A binder for this NmrA-like domain-containing protein, from a Gammaproteobacteria bacterium, must reconcile two kinds of chemistry. The site offers nonpolar surface, which favors being buried, beside charged and polar groups, which need new partners once their water is displaced.

The target sequence is: MKLSSPEAVRGTTSPIPLAHIAAEDAIMASSMKWTFVRPSFYMQNFRGSVKTARATGKLSMPMGLGTIAVTDNQDAGEFIAHVLTDPNSAQHHGQCYDITGPDPILTFHDVAAMIGEVIGQKVVYEDCDPKAFQEAIRPFHRNAWHSDAVARLFAEIANGSTPGHKTDTFQKIMGRPGRSLREYLQSLA

The starting design, a 66-residue minibinder, is: MKVKTVKLVFVGADGEEDEVEVELDADFSDDGNFVILEYLDDDDEEVVFFADSDFEVDGDTLTLYF

Here is the predicted structure of the unmutated complex.
């Protein structure tokens, strides 16, 4: 079984997209009993956004017209824990699990509107400079590779190379829809 | 090396962390590209888990960063 991270947090020097593709192809060509788990865009990437939206009226992220499917980090962790410990391990063999929550595919205009509804004020999406964004988040990461990986993922979303991809995998495997983005944002308000 | 607990840590864009803990009796190793966990399922079949993540080890607890 292999966990594939949807973002660029790594303990190695390998380029994340190429390393993931090469590793998955090699594992799939083997005789081993494999499972791939791919969480979608973290809802927790919006954690600071509610606070700044109250102050500025804006969701400022370098996302262009990019689209996402979202998942709650707790739900993603519980899915992985379930797969790792499920007594019925055979059902997971040869499966690629793309994990999404119950929300439809979203633009960042959609997310800004939802934040505005939650906090009771007009919030607009502002596409911002990706280099300035990367510099702003760097001090909060223990490792520069983490902030560089976030910036790279966001650029791929912004240029349309990583469009949102919705699945029902979480609900089928876990027997529940997962947490909605609105529920998560309300927990921050 | 033997581990008994795996912490799955998700690192947000703001650098804040969300954690899920799993009890898993496994052998941990690292080949420079991947974290590798080897364990037995309920049918005593060998299962191998790979992660391309940062990690920390503290006693018998392995932490994976995503």
């Amino acid at each position: 079984m292999k966990l594939s991270s949807p973002e660029a947090v790594r303990g190695t020097t390998s380029p994340i997209p190429l390393a993931h593709i090469a590793a998955e192809d090699a594992i799939m060509a083997s005789s081993m009993k494999w499972t791939f788990v791919r969480p979608s865009f973290y809802m927790q990437n919006f954690r600071g956004s509610v606070k700044t939206a109250r102050a500025t009226g804006k969701l400022s992220m370098p996302m262009g017209l990019g689209t996402i499917a979202v998942t709650d980090n707790q739900d993603a962790g519980e899915f992985i824990a379930h797969v790792l410990t499920d007594p019925n391990s055979a059902q997971h063999h040869g499966q690629c699990y793309d994990i999404t929550g119950p929300d439809p595919i979203l633009t960042f205009h959609d997310v800004a509107a939802m934040i505005g509804e939650v906090i009771g004020q007009k919030v607009v999406y502002e596409d911002c400079d990706p280099k300035a964004f990367q510099e702003a988040i760097r001090p909060f990461h223990r490792n520069a590779w983490h902030s560089d990986a976030v910036a790279r993922l966001f650029a791929e979303i912004a240029n349309g190379s990583t469009p949102g991809h919705k699945t029902d995998t979480f609900q089928k495997i876990m027997g529940r829809p997962g947490r909605s983005l609105r529920e998560y944002l309300q927990s921050l308000a | 090396m033997k581990v008994k607990t795996v912490k799955l840590v998700f690192v947000g864009a703001d650098g804040e962390e969300d954690e899920v803990e799993v009890e898993l009796d496994a052998d941990f190793s690292d080949d420079g590209n991947f974290v590798i966990l080897e364990y037995l399922d309920d049918d005593d079949e060998e299962v191998v888990f790979f992660a391309d993540s940062d990690f920390e080890v503290d006693g018998d607890t392995l932490t994976l960063y995503f």

Every structure and outcome here comes from computation rather than an assay. Each design is made from the working design, the best so far, and its swaps are carried forward only if it does better.

The first design is p.Phe10Met+p.Ile36Thr. Binder Phe10 lies against target Tyr42, Asn73, Ala76, Gly77 and Ile80, while Ile36 has no steady partner. For this variant, binding is predicted to deteriorate. Methionine keeps only Tyr42 and Asn73, and Thr36 finds no partner either. A flexible chain probably covers the small residues of this target helix less well than a flat ring.

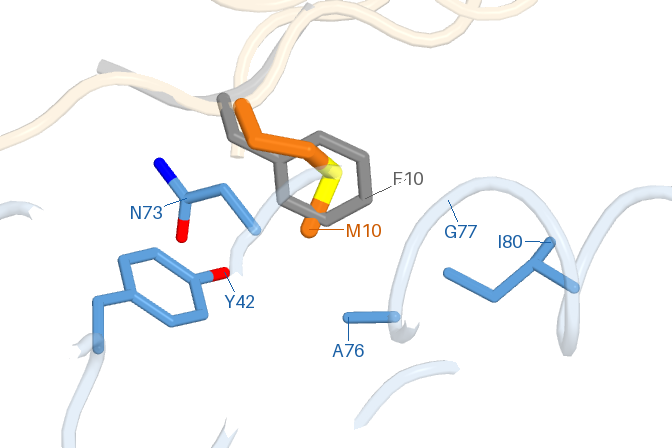
Binder p.Phe10Met beside target Tyr42, Asn73, Gly77 and Ile80, with the old side chain gray, the new orange and the target blue. Here and below, any dashes link polar atoms that lie close in one sampled model; the discussion ignores those that don't recur across predictions.

In p.Tyr39Val+p.Phe50Gln, binder Tyr39 starts out touching target Leu84 and hydrogen-bonding to its backbone. Phe50 pairs its backbone with target Met1 and Leu3 and rests on Lys2 and Met32. Following the swaps, the modelled complex is about equally stable. The binder shifts, Val39 only grazes Leu84, and Gln50 hydrogen-bonds to Lys2, so the original contacts seem replaceable.

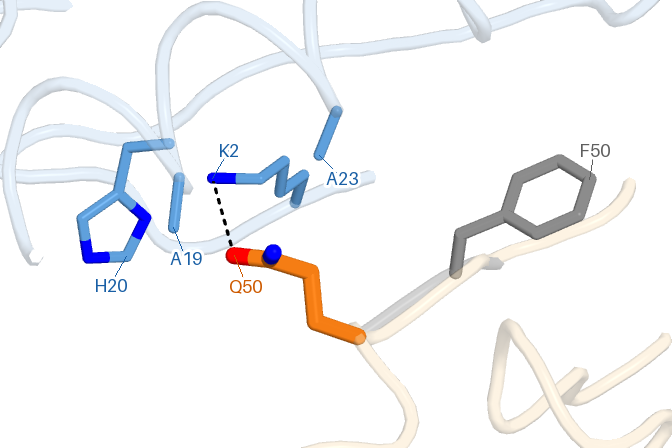
Binder p.Phe50Gln near target Lys2, His20 and Ala23, with the old binder overlaid on the new pose.

Next, p.Phe10Leu+p.Phe50Ala removes the binder's rings from the target helix around Gly77 and from target Met32. The pair is predicted to weaken binding. Ala50 keeps its backbone bonds but loses Met32, while Leu10, like methionine, holds only target Tyr42 and Asn73. That recurring loss casts suspicion on position 10.

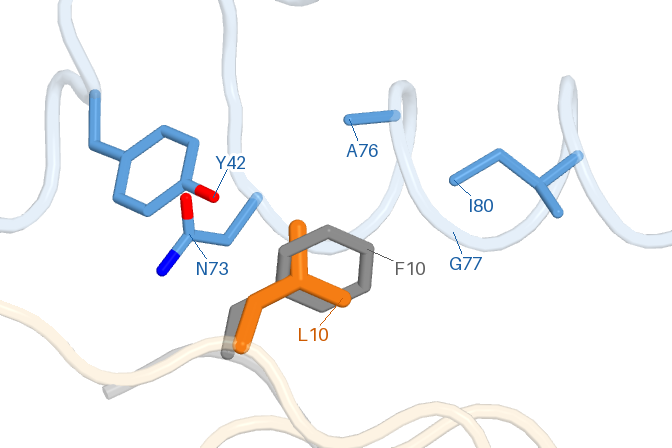
Binder p.Phe10Leu beside target Tyr42, Asn73, Ala76, Gly77 and Ile80.

The design p.Asp41Ser+p.Phe49Gln alters binder Asp41, hydrogen-bonded to target Ser89, and Phe49, which meets target Met1, Leu3 and Leu84. The computed association is about as strong as in the working design. In a shifted pose, Ser41 bonds to the backbone of target Asp86 and Gln49 retains Leu3. Binder Val48 now reaches Leu84, perhaps offsetting the lost ring.

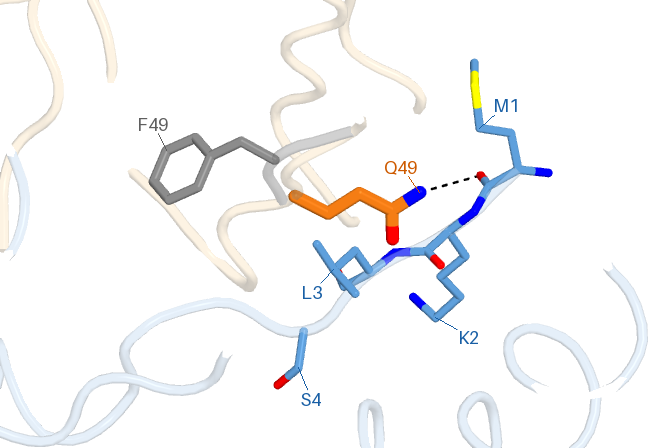
Binder p.Phe49Gln near target Met1 and Leu3, with the old binder overlaid on the new pose.

With p.Gly15Glu+p.Glu16Arg, the swaps fall on binder Gly15, which skims target Phe140 and His141, and Glu16, which touches target Arg47 and bonds to it through the backbone. The variant is expected to be far less able to bind. Glu15 gains packing and a hydrogen bond to target His146, but Arg16 puts positive charge beside Arg47 and loses the backbone bond. Repulsion is a likely cause, though losing glycine's flexibility may also matter.

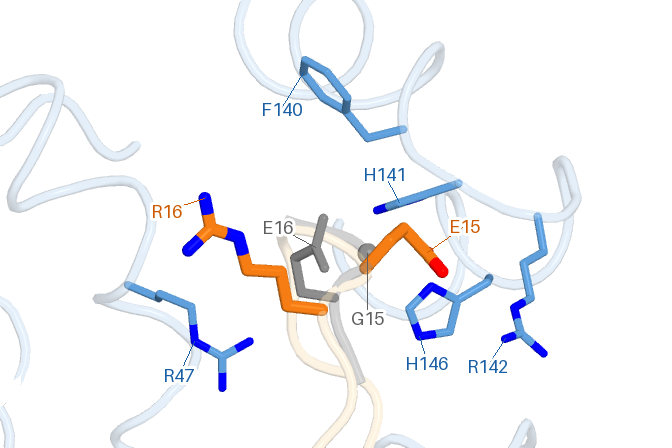
Binder p.Gly15Glu+p.Glu16Arg among target Arg47, Phe140, His141 and His146.

In p.Phe50Tyr+p.Ser53Asn, the binder ring on target Lys2 and Met32 acquires a hydroxyl, and the unengaged Ser53 becomes an amide. The model suggests that affinity stays about where it was. Tyr50 touches target Ile27 and Met32 but loses its backbone bond to Leu3, apparently an even trade. Asn53 remains unengaged.

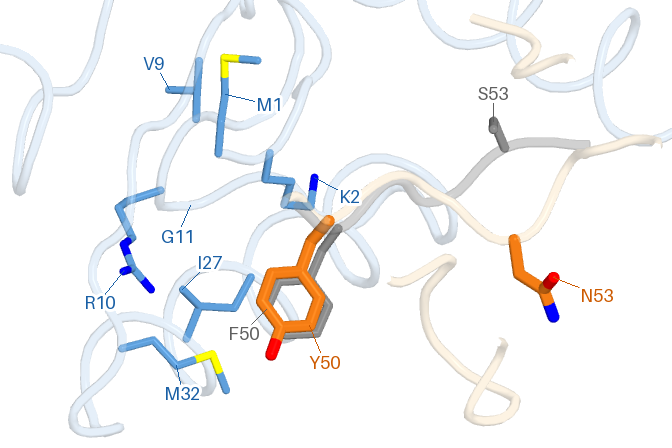
Binder p.Phe50Tyr+p.Ser53Asn near target Met1, Lys2, Ile27 and Met32.

The pair p.Leu24Met+p.Phe66His replaces binder Leu24, at the fringe of target Leu84, and Phe66, which rests on target Leu3. Predicted binding deteriorates. Met24 reaches Leu84 and His66 keeps Leu3, but binder Tyr39 loses its hydrogen bond. The more polar histidine may be a poorer neighbor for leucine, although the contacts do not settle this.

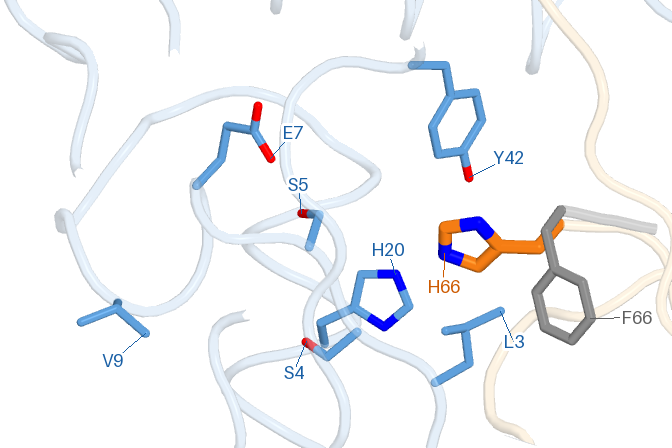
Binder p.Phe66His near target Leu3, Ser4, His20 and Tyr42.

Binder Ala13, changed in p.Ala13Phe+p.Phe49Tyr, sits on target Asn45 and Phe154, its backbone bonded to Asn45 and His141. Phe49 touches target Met1, Leu3 and Leu84. After these swaps the complex is computed to be less stable. Phe13 adds target Val150 but loses the His141 bond, and Tyr49 scarcely reaches Leu3 as the pose moves. Extra bulk may push the loop away from its polar partners.

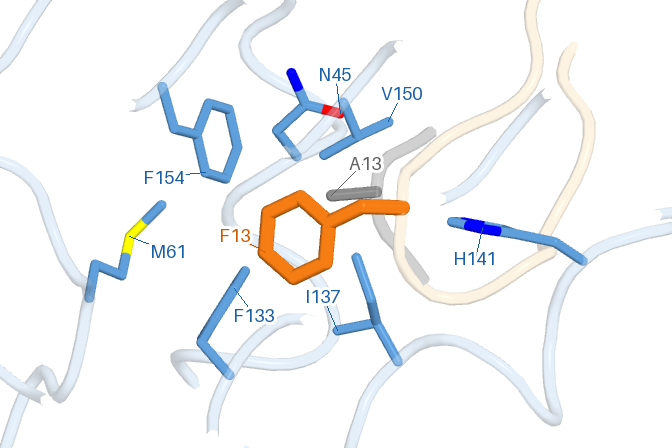
Binder p.Ala13Phe among target Asn45, His141, Val150 and Phe154.

Then p.Phe10Tyr+p.Glu56Asn modifies the binder ring on target Gly77 and the acid paired with target Arg142. The swaps greatly weaken modelled binding. Tyr10 moves to target Asn73 and Gln74, the salt bridge disappears, and the displaced binder loses the backbone bonds of Ala13. The ring's old seat probably cannot accommodate a hydroxyl, though the lost charge may contribute.

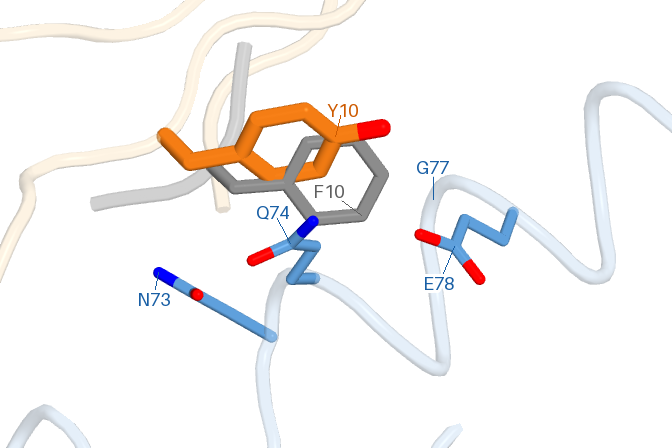
Binder p.Phe10Tyr near target Asn73, Gln74 and Gly77, with the old binder overlaid on the new pose.

In p.Phe50Trp+p.Tyr65Trp, larger rings replace binder Phe50, on target Lys2 and Met32, and Tyr65, on target Arg142. The predicted association is about as strong as before. Trp50 keeps its backbone bonds and exchanges Met32 for target Ile27, while Trp65 only brushes Arg142. In this pose, position 50 appears fairly indifferent to ring size.

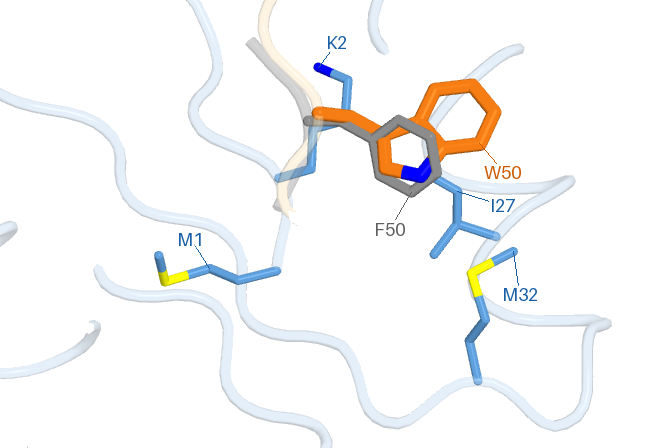
Binder p.Phe50Trp beside target Met1, Lys2, Ile27 and Met32.

The design p.Val11Asn+p.Ala13Met changes binder Val11, lightly touching target Tyr42 and His141, and Ala13, backbone-bonded to target Asn45 and His141. It is expected to leave the binder less able to bind. Asn11 makes little contact, and Met13 reaches target Phe133 and Ile137 but forfeits both backbone bonds. As with phenylalanine, added nonpolar contact seems not to repay lost hydrogen bonding.

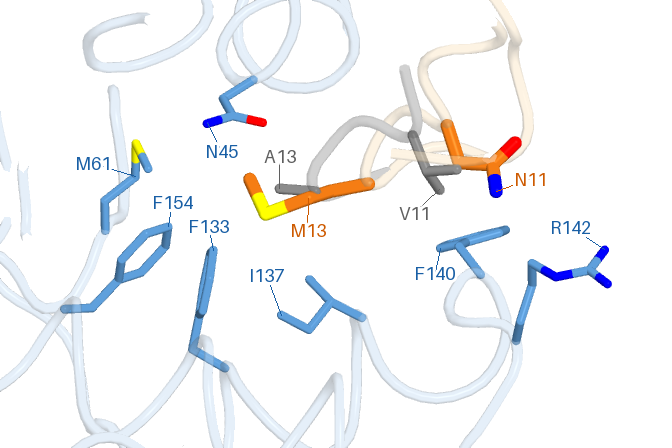
Binder p.Val11Asn+p.Ala13Met among target Asn45, Phe133, Ile137 and Arg142.

In p.Glu46Pro+p.Phe50Ile, binder Glu46 has no steady partner, and Phe50, on the same strand, pairs with target Met1 and Leu3. The model suggests higher affinity, and this becomes the working design. The binder resettles: Ile50 lies on target Ile27 and Phe36 and bonds its backbone to Thr35 and Val37, while binder Val48 pairs with target Lys33. Pro46 barely meets Lys33. Pairing with a target strand probably anchors the binder better than holding a chain end. Isoleucine favors strands and proline restricts the backbone, so either swap could be responsible.

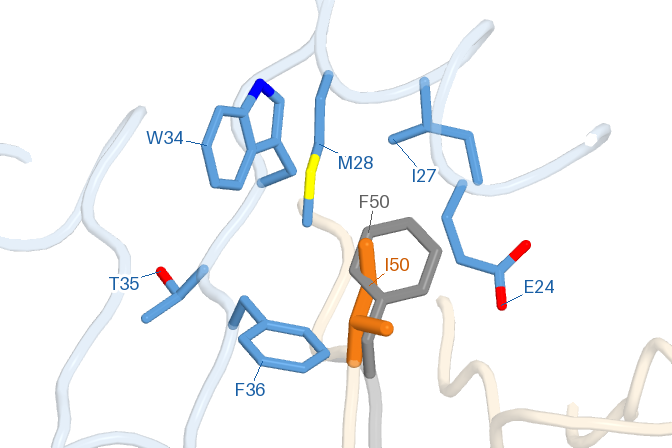
Binder p.Phe50Ile near target Ile27, Thr35 and Phe36, with the old binder overlaid on the new pose.

On this background, p.Met1Val+p.Val11Trp replaces binder Met1, which has no lasting contact, and Val11, now against target His146. Binding is predicted to deteriorate sharply. Val1 stays free, Trp11 touches target Val9 and His146, and binder Phe10 loses target Pro39. The large ring may disturb its neighbor, but these changes hardly explain so large a fall.

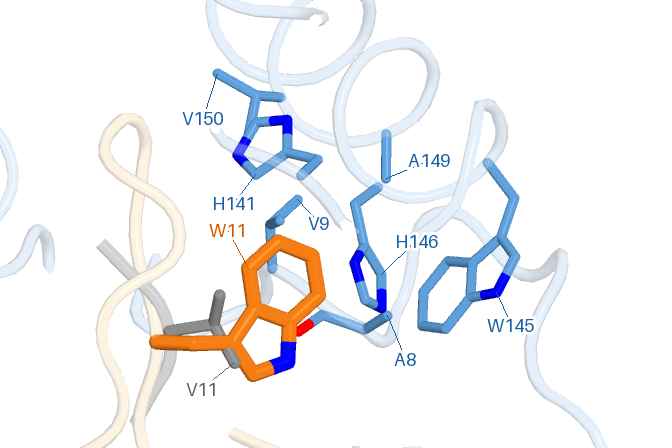
Binder p.Val11Trp near target Val9, Trp145 and His146.

The pair p.Val20Ala+p.Phe49Val shortens binder Val20, on target Gly77, and Phe49, now nestled among target Val37, Ile80, Val83 and Leu84. The computed complex is much less stable. Ala20 loses contact, Val49 retains only Leu84, and binder Phe66 leaves target Pro39 and Ile80. Position 49 accepted glutamine in the earlier pose, but now probably needs bulk to fill a hydrophobic patch.

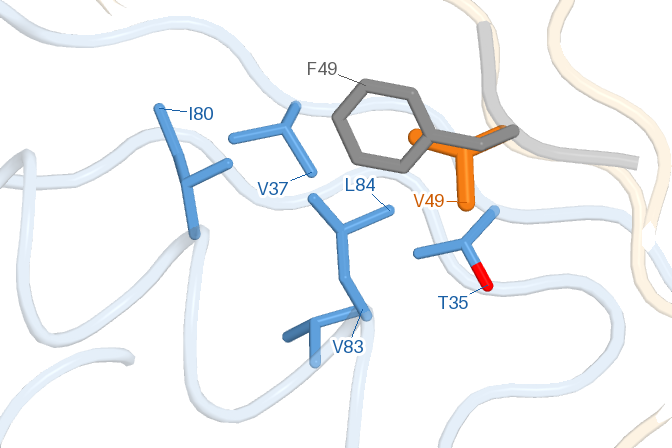
Binder p.Phe49Val beside target Val37, Ile80, Val83 and Leu84.

In p.Phe10Leu+p.Phe34Leu, binder Phe10 spans target Pro39, Tyr42 and the helix around Gly77, while Phe34 touches target Glu24 and Phe36. The swaps are predicted to weaken binding greatly. Leu10 loses Pro39 and Leu34 loses Glu24. Leucine is hydrophobic too, so the missing breadth of the rings is the likelier cause.

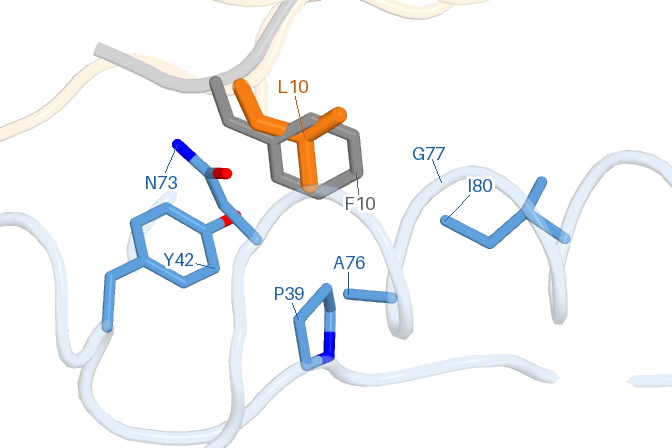
Binder p.Phe10Leu beside target Pro39, Tyr42, Asn73 and Gly77.

With p.Asp18Tyr+p.Ile50Leu, the residues replaced are binder Asp18, salt-bridged to target Arg47 and hydrogen-bonded to Asn73, and Ile50, on target Ile27 and Phe36. The modelled association is stronger, making this the working design. Tyr18 lies on target Asn73 and Gln74, and binder Glu16 takes up a bridge to Arg47. Leu50 preserves the strand pairing and also reaches target Met28 and Trp34. Branching farther from the backbone may suit this hollow, although the swaps cannot be credited separately.

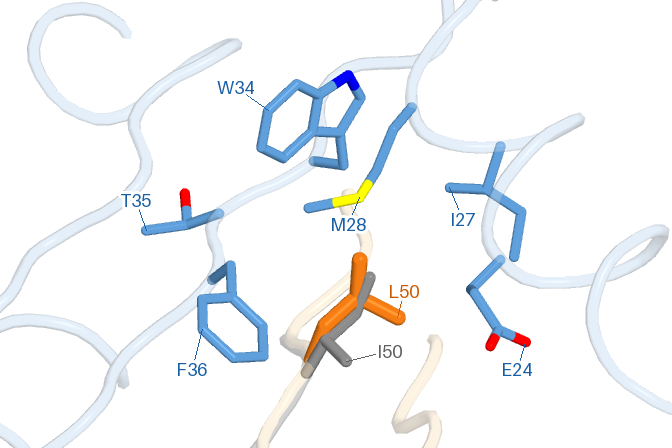
Binder p.Ile50Leu among target Ile27, Met28, Trp34 and Phe36.

The design p.Glu38Pro+p.Asp54Ala alters binder Glu38, which just grazes target Met32, and Asp54, which rests on target Trp145. The binder is expected to be far less able to bind. No reliable pose emerges, so new contacts cannot be assigned. Proline lacks an amide hydrogen and may disrupt the binder strand that holds position 38.

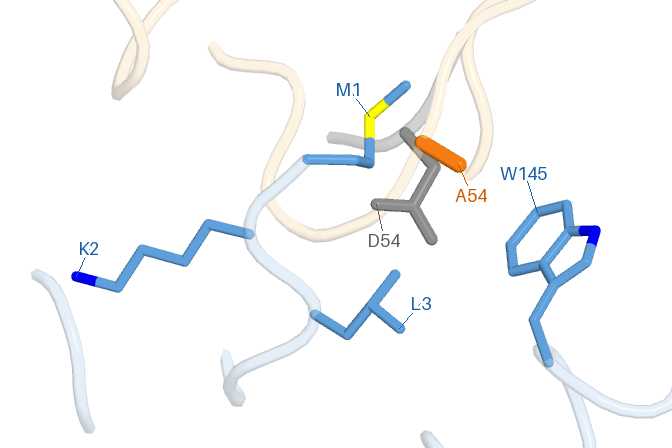
Binder p.Asp54Ala near target Leu3 and Trp145, with the variant overlaid on the earlier pose.

In p.Phe10Leu+p.Phe34Tyr, binder Phe10 again covers the target helix as far as Ile80, and Phe34 meets target Glu24 and Phe36. The model suggests lower affinity. Tyr34 keeps both partners, whereas Leu10 gains a backbone bond to target Asn73 but loses Ile80. Reduced coverage at position 10 is again the probable cost.

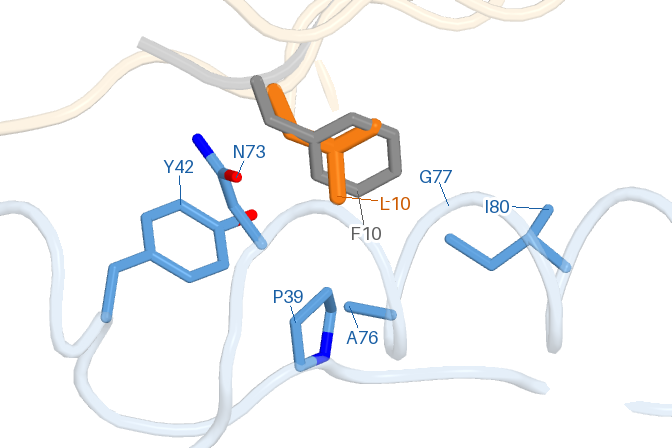
Binder p.Phe10Leu beside target Tyr42, Asn73, Gly77 and Ile80.

The best design overall carries p.Asp18Tyr+p.Glu46Pro+p.Phe50Leu. It has a confidently modelled interface and is predicted to bind far better than the start.

Its sequence is: MKVKTVKLVFVGADGEEYEVEVELDADFSDDGNFVILEYLDDDDEPVVFLADSDFEVDGDTLTLYF

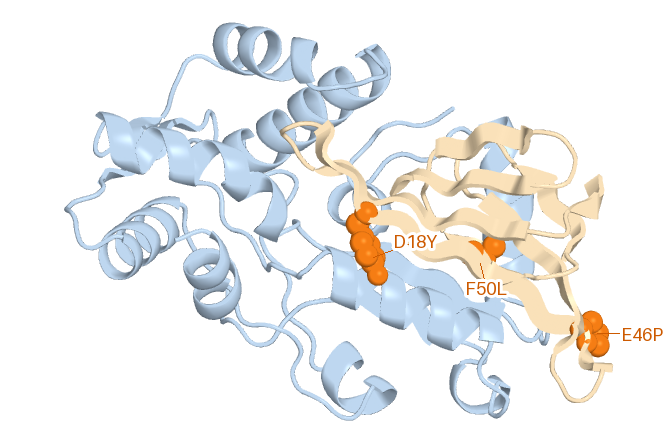
The final complex, with the target pale blue, the binder pale orange and side chains that differ from the start as orange spheres.

For this target, the predictions favor a binder strand whose positions 48 and 50 pair with the backbone of target Lys33, Thr35 and Val37. Leucine at 50 fits against target Ile27, Met28, Trp34 and Phe36, and phenylalanine at 49 covers target Val37, Ile80, Val83 and Leu84. Phenylalanine at 10 lies over the target helix around Gly77, supported by Val20, with another ring at 34 against target Phe36. Pro46 and Tyr18 belong to the favored combination, though neither was tested alone.

On the polar side, the predictions favor a small residue at binder position 13, whose backbone can reach target Asn45 and His141, with acids at 14 and 16 for target Arg47 and at 17 for Arg142. Because every swap came with a partner, the cautions are inferences: avoid replacing Phe10, enlarging positions 11 or 13, shrinking 20 and 49 together, placing positive charge beside target Arg47, or putting proline at 38.